Biochemist: The target is a bacterial MmcQ/YjbR family DNA-binding protein: MTTHDDVRRICSRLPGAVEGVDRFGFSVEVKGKFKGFLWTWAERIDPKKARVVNDSVLAIIVPGLAAKDAINQSDPDKYIIDPHYNGFPAVLVRLDAVDPEELEDLIVEAWRCKAPPALVKQYDTSTQ

The starting design is an 85-residue minibinder: SEEERRRKKRIIDALERFFRRRGFTVLRNNDYEINVLFGGFSFYFFFDEDGRVVVEAGPDEVFEEEAEPHLREIERLLEEFLRLQ

Predicted structure:
């Protein structure tokens, strides 16, 4: 079982990662702009109302749609399918189902998708 | 109803053609739902409880500033489509 504090701990080791203000999530700065790589999923409960944040599910950027499909197929109990995200390279992971090592791997790879090469190199040097 | 399902399918068939003719990538989920890819976002078209076709940007709830101009264009095109129906 994983929590938002586990996510914060993982992201604290990622160069340039910053926590969002109004909604739980993380981004990295690239050339003066912040690029989000994970955030809480907003669920459509009532079609006439705004989506509602579900703090138990995390949207995490993946390298592409092939990776998305492979991850989603790997364990349907861990990953939610939302048509709102069809064609967008992110997975929706249940924090109560994913193990901590898998969550860390997902988050680091998401950050690698968005981070400038210099920060990726910094991370690789510090973790080697 | 079956009649309502056929009406919705006809709308989605026409909507899919409308966007494909304009060069958009369209992903067909089923008879009643499509996604149109634009600007690095996925625009999800579906029917609300009143039977009206609506669109959402995914995931605009986090990237509102980046998605907004693309959503405005998609919404303008949806309005154009509806006028032609």
């Amino acid at each position: 079982m994983t929590t938002h504090d586990d996510v914060r701990r993982i992201c604290s080791r990622l160069p340039g990662a910053v926590e969002g203000v109004d909604r739980f999530g993380f981004s990295v700065e690239v050339k003066g702009k912040f690029k989000g790589f994970l955030w809480t999923w907003a669920e459509r409960i009532d079609p006439k109302k705004a989506r509602v944040v579900n703090d138990s599910v995390l949207a995490i950027i993946v390298p592409g749609l092939a990776a998305k499909d492979a991850i989603n197929q790997s364990d349907p109990d861990k990953y939610i399918i939302d048509p709102h995200y069809n064609g967008f390279p992110a997975v929706l992971v249940r924090l109560d189902a994913v193990d901590p090592e898998e969550l860390e791997d997902l988050i680091v790879e998401a950050w690698r998708c968005k981070a400038p090469p210099a920060l990726v190199k910094q991370y690789d040097t510090s973790t080697q | 109803s079956e009649e309502e399902r056929r009406r919705k399918k006809r709308i989605i068939d026409a909507l899919e053609r409308f966007f494909r003719r304009r060069g958009f990538t369209v992903l067909r989920n089923n008879d009643y739902e499509i996604n149109v890819l634009f600007g690095g976002f996925s625009f999800y078209f579906f029917f609300d409880e009143d039977g009206r076709v609506v669109v959402e940007a995914g995931p605009d709830e986090v990237f509102e500033e980046e998605a907004e101009p693309h959503l405005r264009e998609i919404e303008r095109l949806l309005e154009e489509f509806l006028r032609l129906q």

Where do they meet?

Structural biologist: The binder's strands lie against target residues P83 to F88, a short helical stretch running into a loop. A binder loop reaches target R23 and W39, while binder glutamates sit near target R44, K48 and R51. All structures and binding outcomes here are computed, and none has been measured. Each mutant is compared with the parent, the best design so far.

Biochemist: Is any binding penalty predicted from N35R?

Structural biologist: Yes, a large one. On strand 2, N35 hydrogen-bonds to the backbone of target P83 and rests against N86. The mutant has no reliable placement, perhaps because arginine is too long for that close fit.

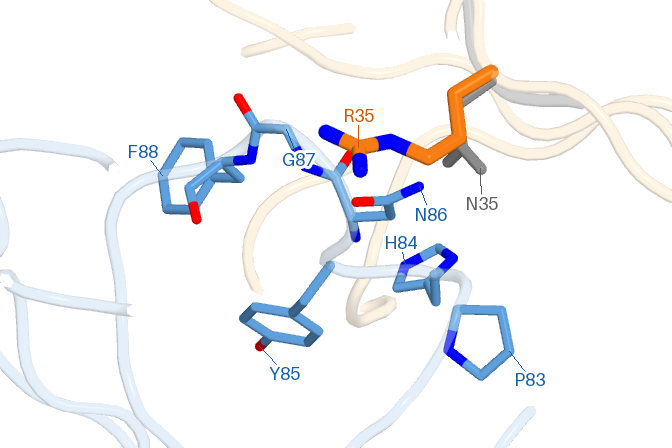
N35R in the parent's pose near target P83 and N86, with the old side chain gray, the new orange and target residues blue. In every panel, a dashed line is a polar contact in that particular model; only those that persist from model to model count as bonds in the text.

Biochemist: Does N35S+V62I strengthen or weaken the modelled complex?

Structural biologist: It weakens it greatly, leaving the pose uncertain. Serine may be too short to reach target P83, or isoleucine may fit poorly where the loop's V62 meets target W39.

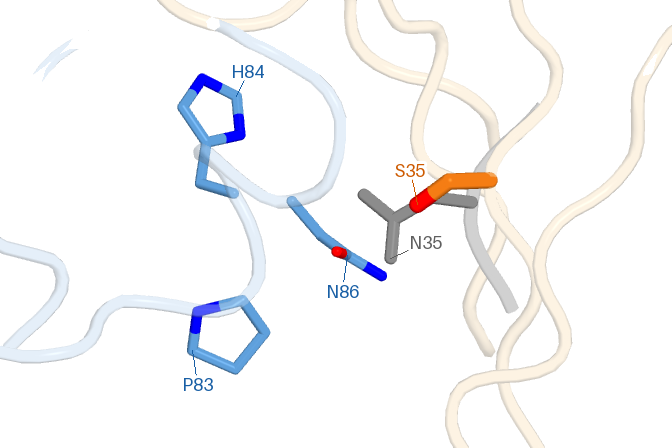
N35S near target P83, H84 and N86.

Biochemist: What is your best estimate of how N29Q+V62W affects binding?

Structural biologist: Much weaker, by this estimate. N29, on strand 1, hydrogen-bonds to target N86. Glutamine could overshoot that partner, and tryptophan could crowd target W39, but there is no dependable complex to check.

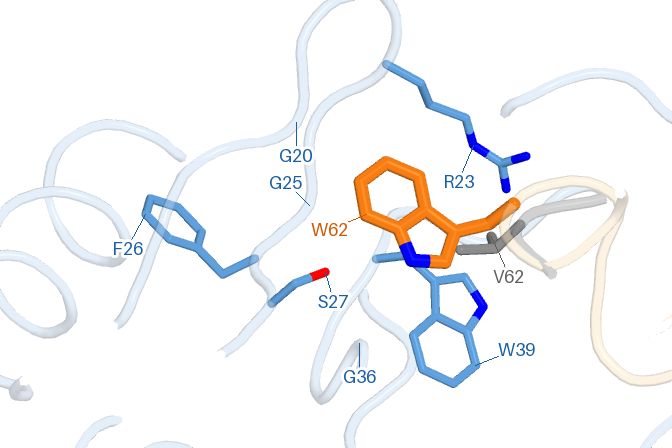
V62W near target R23, F26 and W39.

Biochemist: Is the interaction likely to be reinforced by E4I+I74L?

Structural biologist: No, likely badly undermined, with no trustworthy pose. These positions lie on helices 1 and 2, and neither steadily touches the target in the parent, so contacts don't explain it.

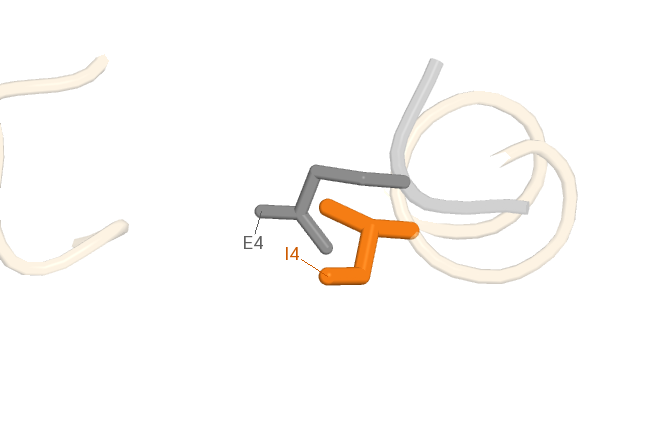
E4I, with no target residue close enough to draw.

Biochemist: What affinity change is expected for S42T+E64K?

Structural biologist: A predicted increase, and this becomes the parent. On strand 3, T42 keeps serine's hydrogen bond to the backbone of target N86 and its contact with G87, while adding packing against Y85 and N86. Elsewhere, binder A57 loses its backbone hydrogen bond to target H84, and binder F63 leaves target G36. Position 64, on helix 2, makes no steady contact before or after. Threonine's extra methyl is a plausible cause, though the substitutions aren't separated.

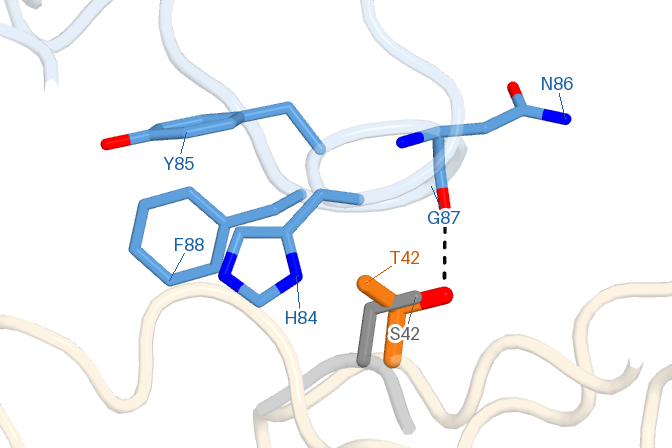
S42T near target Y85, N86 and G87.

Biochemist: Any predicted penalty from E49Q+A57S?

Structural biologist: Yes, a penalty. In its loop, Q49 still touches target K48 but lacks glutamate's salt bridge to it. On strand 4, S57 regains the backbone hydrogen bond to target H84, which alanine only grazes. The lost charge pair may outweigh that gain.

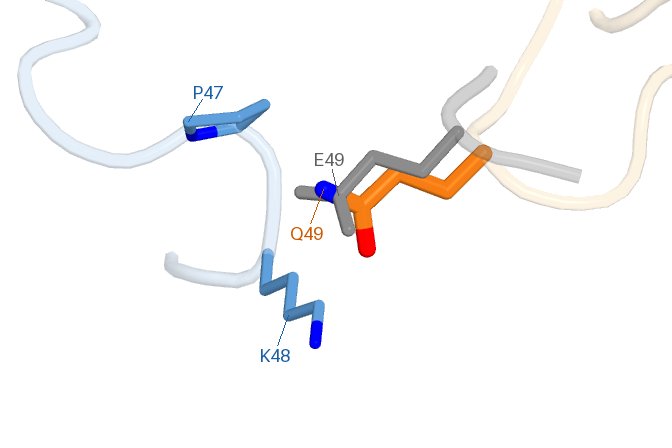
E49Q near target P47 and K48.

Biochemist: Does Y44E+D60V make the complex stronger or weaker?

Structural biologist: Far weaker, in the prediction. On strand 3, Y44 lies against target P83 and H84. Glutamate gives up P83, hydrogen-bonds to H84 and forms salt bridges with target R44 and R51. In the loop, V60 loses aspartate's faint contact with target H84. Meanwhile, binder N35 stops packing against target N86, and binder T42 loses its hold on target Y85 and N86. The new salt bridges apparently cannot compensate.

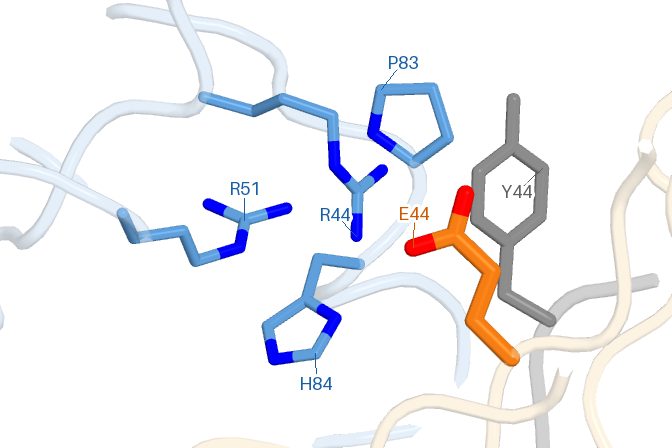
Y44E near target R44, R51, P83 and H84.

Biochemist: Would you estimate that E33Q+E49R strengthens, weakens or preserves binding?

Structural biologist: Weakens it sharply, by this estimate, with no convincing pose. E33, on strand 2, only brushes target P83. Arginine at 49 replaces the salt-bridge partner of target K48 with a like charge, so repulsion is a reasonable suspicion.

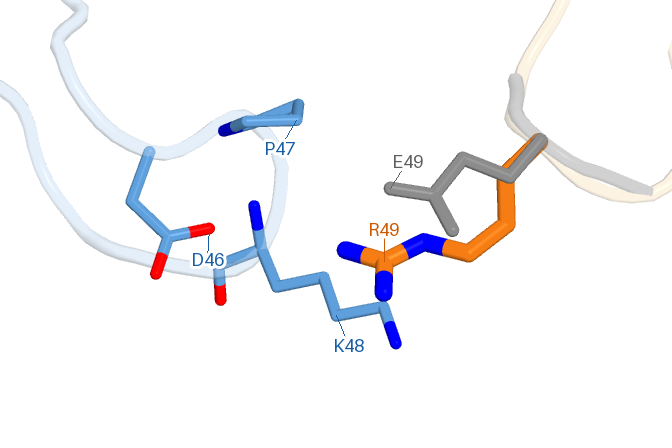
E49R in the parent's pose near target D46, P47 and K48.

Biochemist: Is N29T+L37N likely to reinforce the interaction?

Structural biologist: No, it likely undermines it severely, and the placement is uncertain. Threonine may miss the hydrogen bond to target N86, while polar asparagine may poorly replace the strand 2 leucine covering target G87.

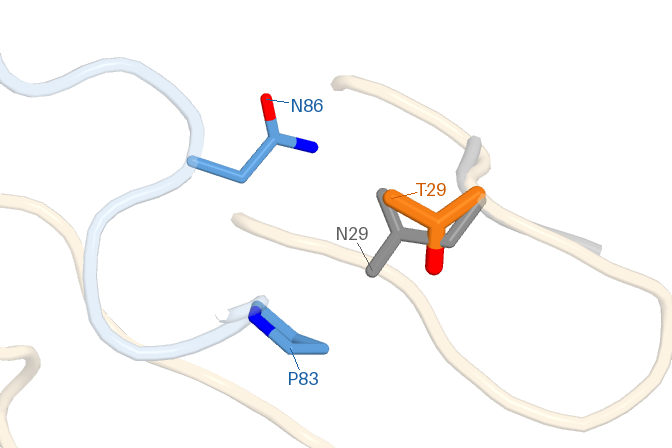
N29T in the parent's pose near target P83 and N86.

Biochemist: What is the expected affinity change for P59N?

Structural biologist: A large predicted decrease. This loop proline nestles against target Y85 and F88, and the mutant has no reliable pose. Proline's ring offers a nonpolar surface and restrains the backbone, and either could matter here.

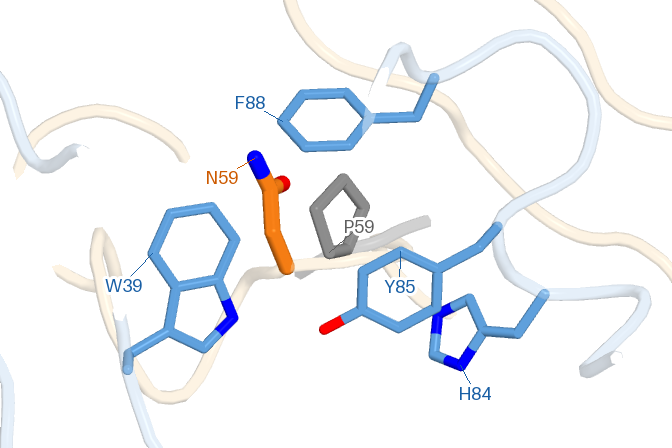
P59N near target W39, Y85 and F88.

Biochemist: Does Y44H carry a binding penalty?

Structural biologist: None; it's a predicted bonus, and this becomes the parent. Histidine keeps the packing against target P83 but lets go of H84. Binder E56 also loses its contacts with target H84 and R51, retaining its salt bridge to target R44. A smaller ring may fit more comfortably, but these losses don't themselves explain the gain.

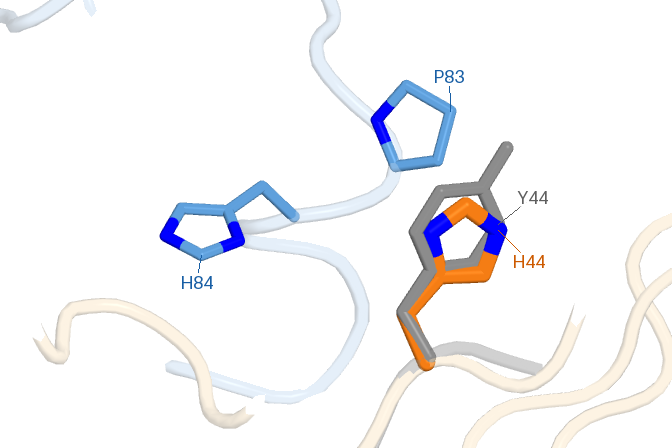
Y44H near target P83 and H84.

Biochemist: Does L27F strengthen or weaken the computed complex?

Structural biologist: It weakens it greatly. On strand 1, L27 leans on target N86. The mutant can't be placed with confidence, possibly because a rigid aromatic ring is too bulky there.

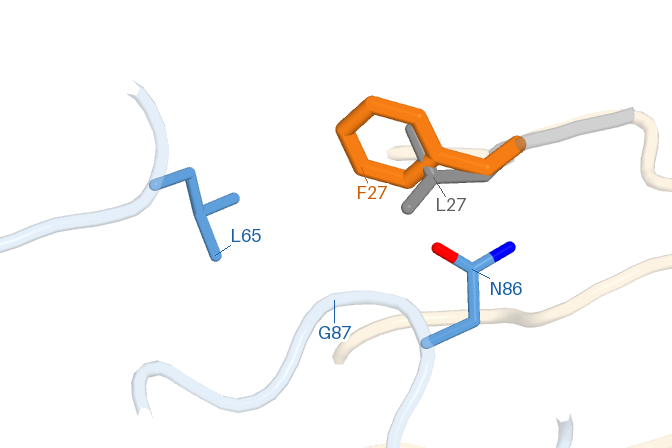
L27F in the parent's pose near target L65, N86 and G87.

Biochemist: Your best estimate for T42R+D60N?

Structural biologist: Far weaker binding, by this estimate, without a dependable pose. In this parent, T42 fits against target Y85 and N86, and D60 hydrogen-bonds to target H84. Arginine may crowd the first site, and removing aspartate's charge may weaken the second.

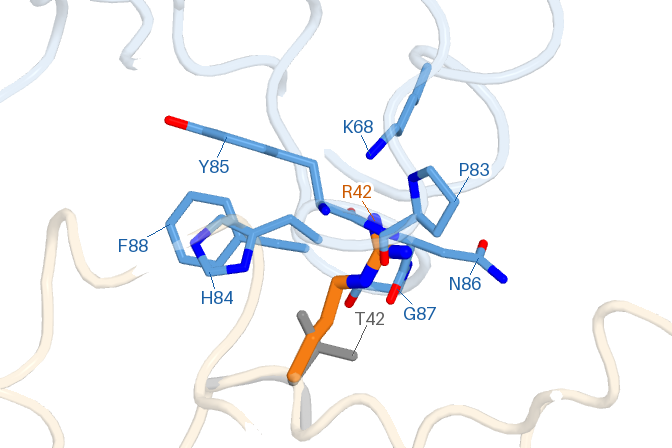
T42R in the parent's pose near target Y85, N86 and F88.

Biochemist: Is the interaction likely to be reinforced by P59F?

Structural biologist: No, likely much undermined. Where proline packs against target Y85 and F88, phenylalanine only skims H84 and Y85. Binder T42, H44 and D60 gain contacts with target F88, H84 and R23, respectively. However, D60 loses its hydrogen bond to target H84, and binder E61 loses its backbone bond to target R23 and its packing against A42. That suggests proline helps position the whole loop.

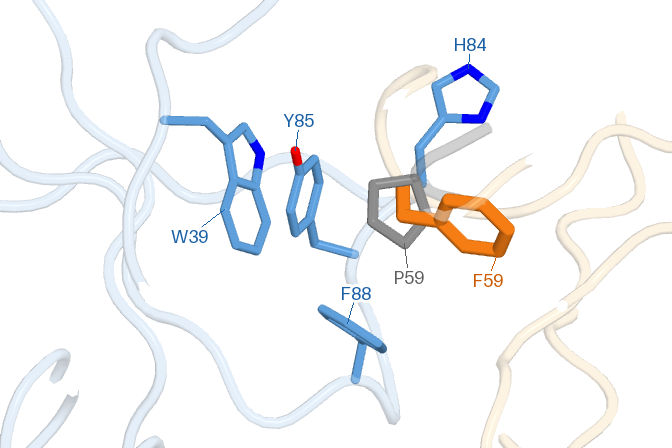
P59F near target H84, Y85 and F88.

Biochemist: How is affinity expected to change with E56D+A57I?

Structural biologist: A steep fall is predicted. D56 keeps the salt bridge to target R44, adds one to R51 and packs against R51 and H84. I57 gains a backbone hydrogen bond to target H84. Yet binder N35, L37 and T42 lose packing against target N86, G87 and Y85, respectively. Gains on strand 4 may come at the other strands' expense.

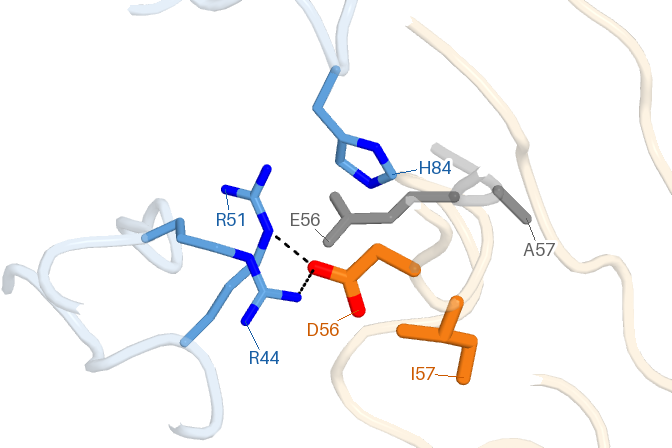
E56D+A57I near target R44, R51 and H84.

Biochemist: Any predicted penalty from N29L+P59W?

Structural biologist: Yes, a heavy one, with no credible pose. Leucine's side chain cannot hydrogen-bond to target N86, and tryptophan may disturb the loop beside target Y85 and F88, consistent with the other proline replacements.

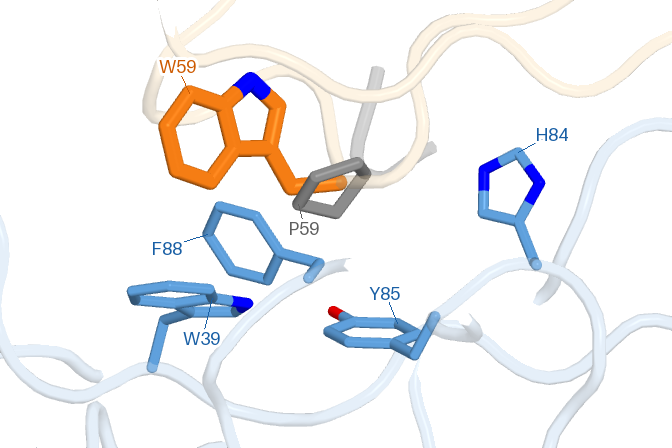
P59W near target W39, Y85 and F88.

Biochemist: Which design comes out best overall?

Structural biologist: The one carrying S42T+Y44H+E64K, predicted to bind far better than the start, with a confidently modelled interface: SEEERRRKKRIIDALERFFRRRGFTVLRNNDYEINVLFGGFTFHFFFDEDGRVVVEAGPDEVFKEEAEPHLREIERLLEEFLRLQ

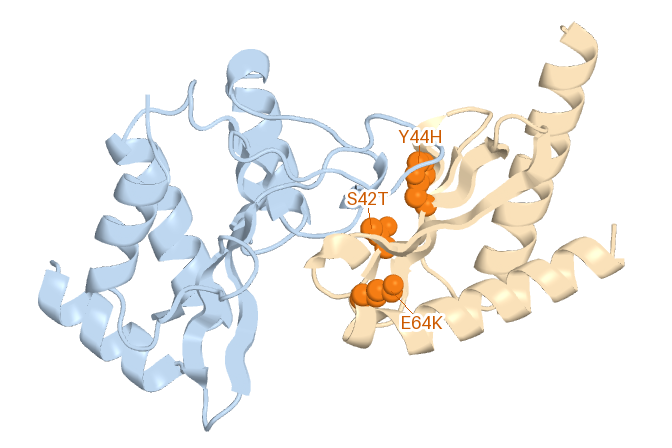
The final complex, with the target pale blue, the binder pale orange and the S42T+Y44H+E64K side chains as orange spheres.

Biochemist: So what does this target want from a binder?

Structural biologist: The predictions favor a close fit along target P83 to F88. On the binder, that means hydrogen-bonding asparagines at 29 and 35, leucines for packing at 27 and 37, a compact threonine at 42, histidine's small ring at 44 and proline at 59. In the favored loop, D60 and E61 hydrogen-bond to target H84, while nonpolar V62 and F63 cover target W39. Binder glutamates at 49 and 56 pair with target K48 and R44.

The evidence is cleanest at binder positions 27, 35, 44 and 59, where substitutions appear alone. The predictions discourage extra bulk at 27 or 35, replacing P59 and, less certainly, removing the negative charge at 49. They also disfavor gaining salt bridges to the target's arginines while giving up contacts along its Y85 to G87 stretch.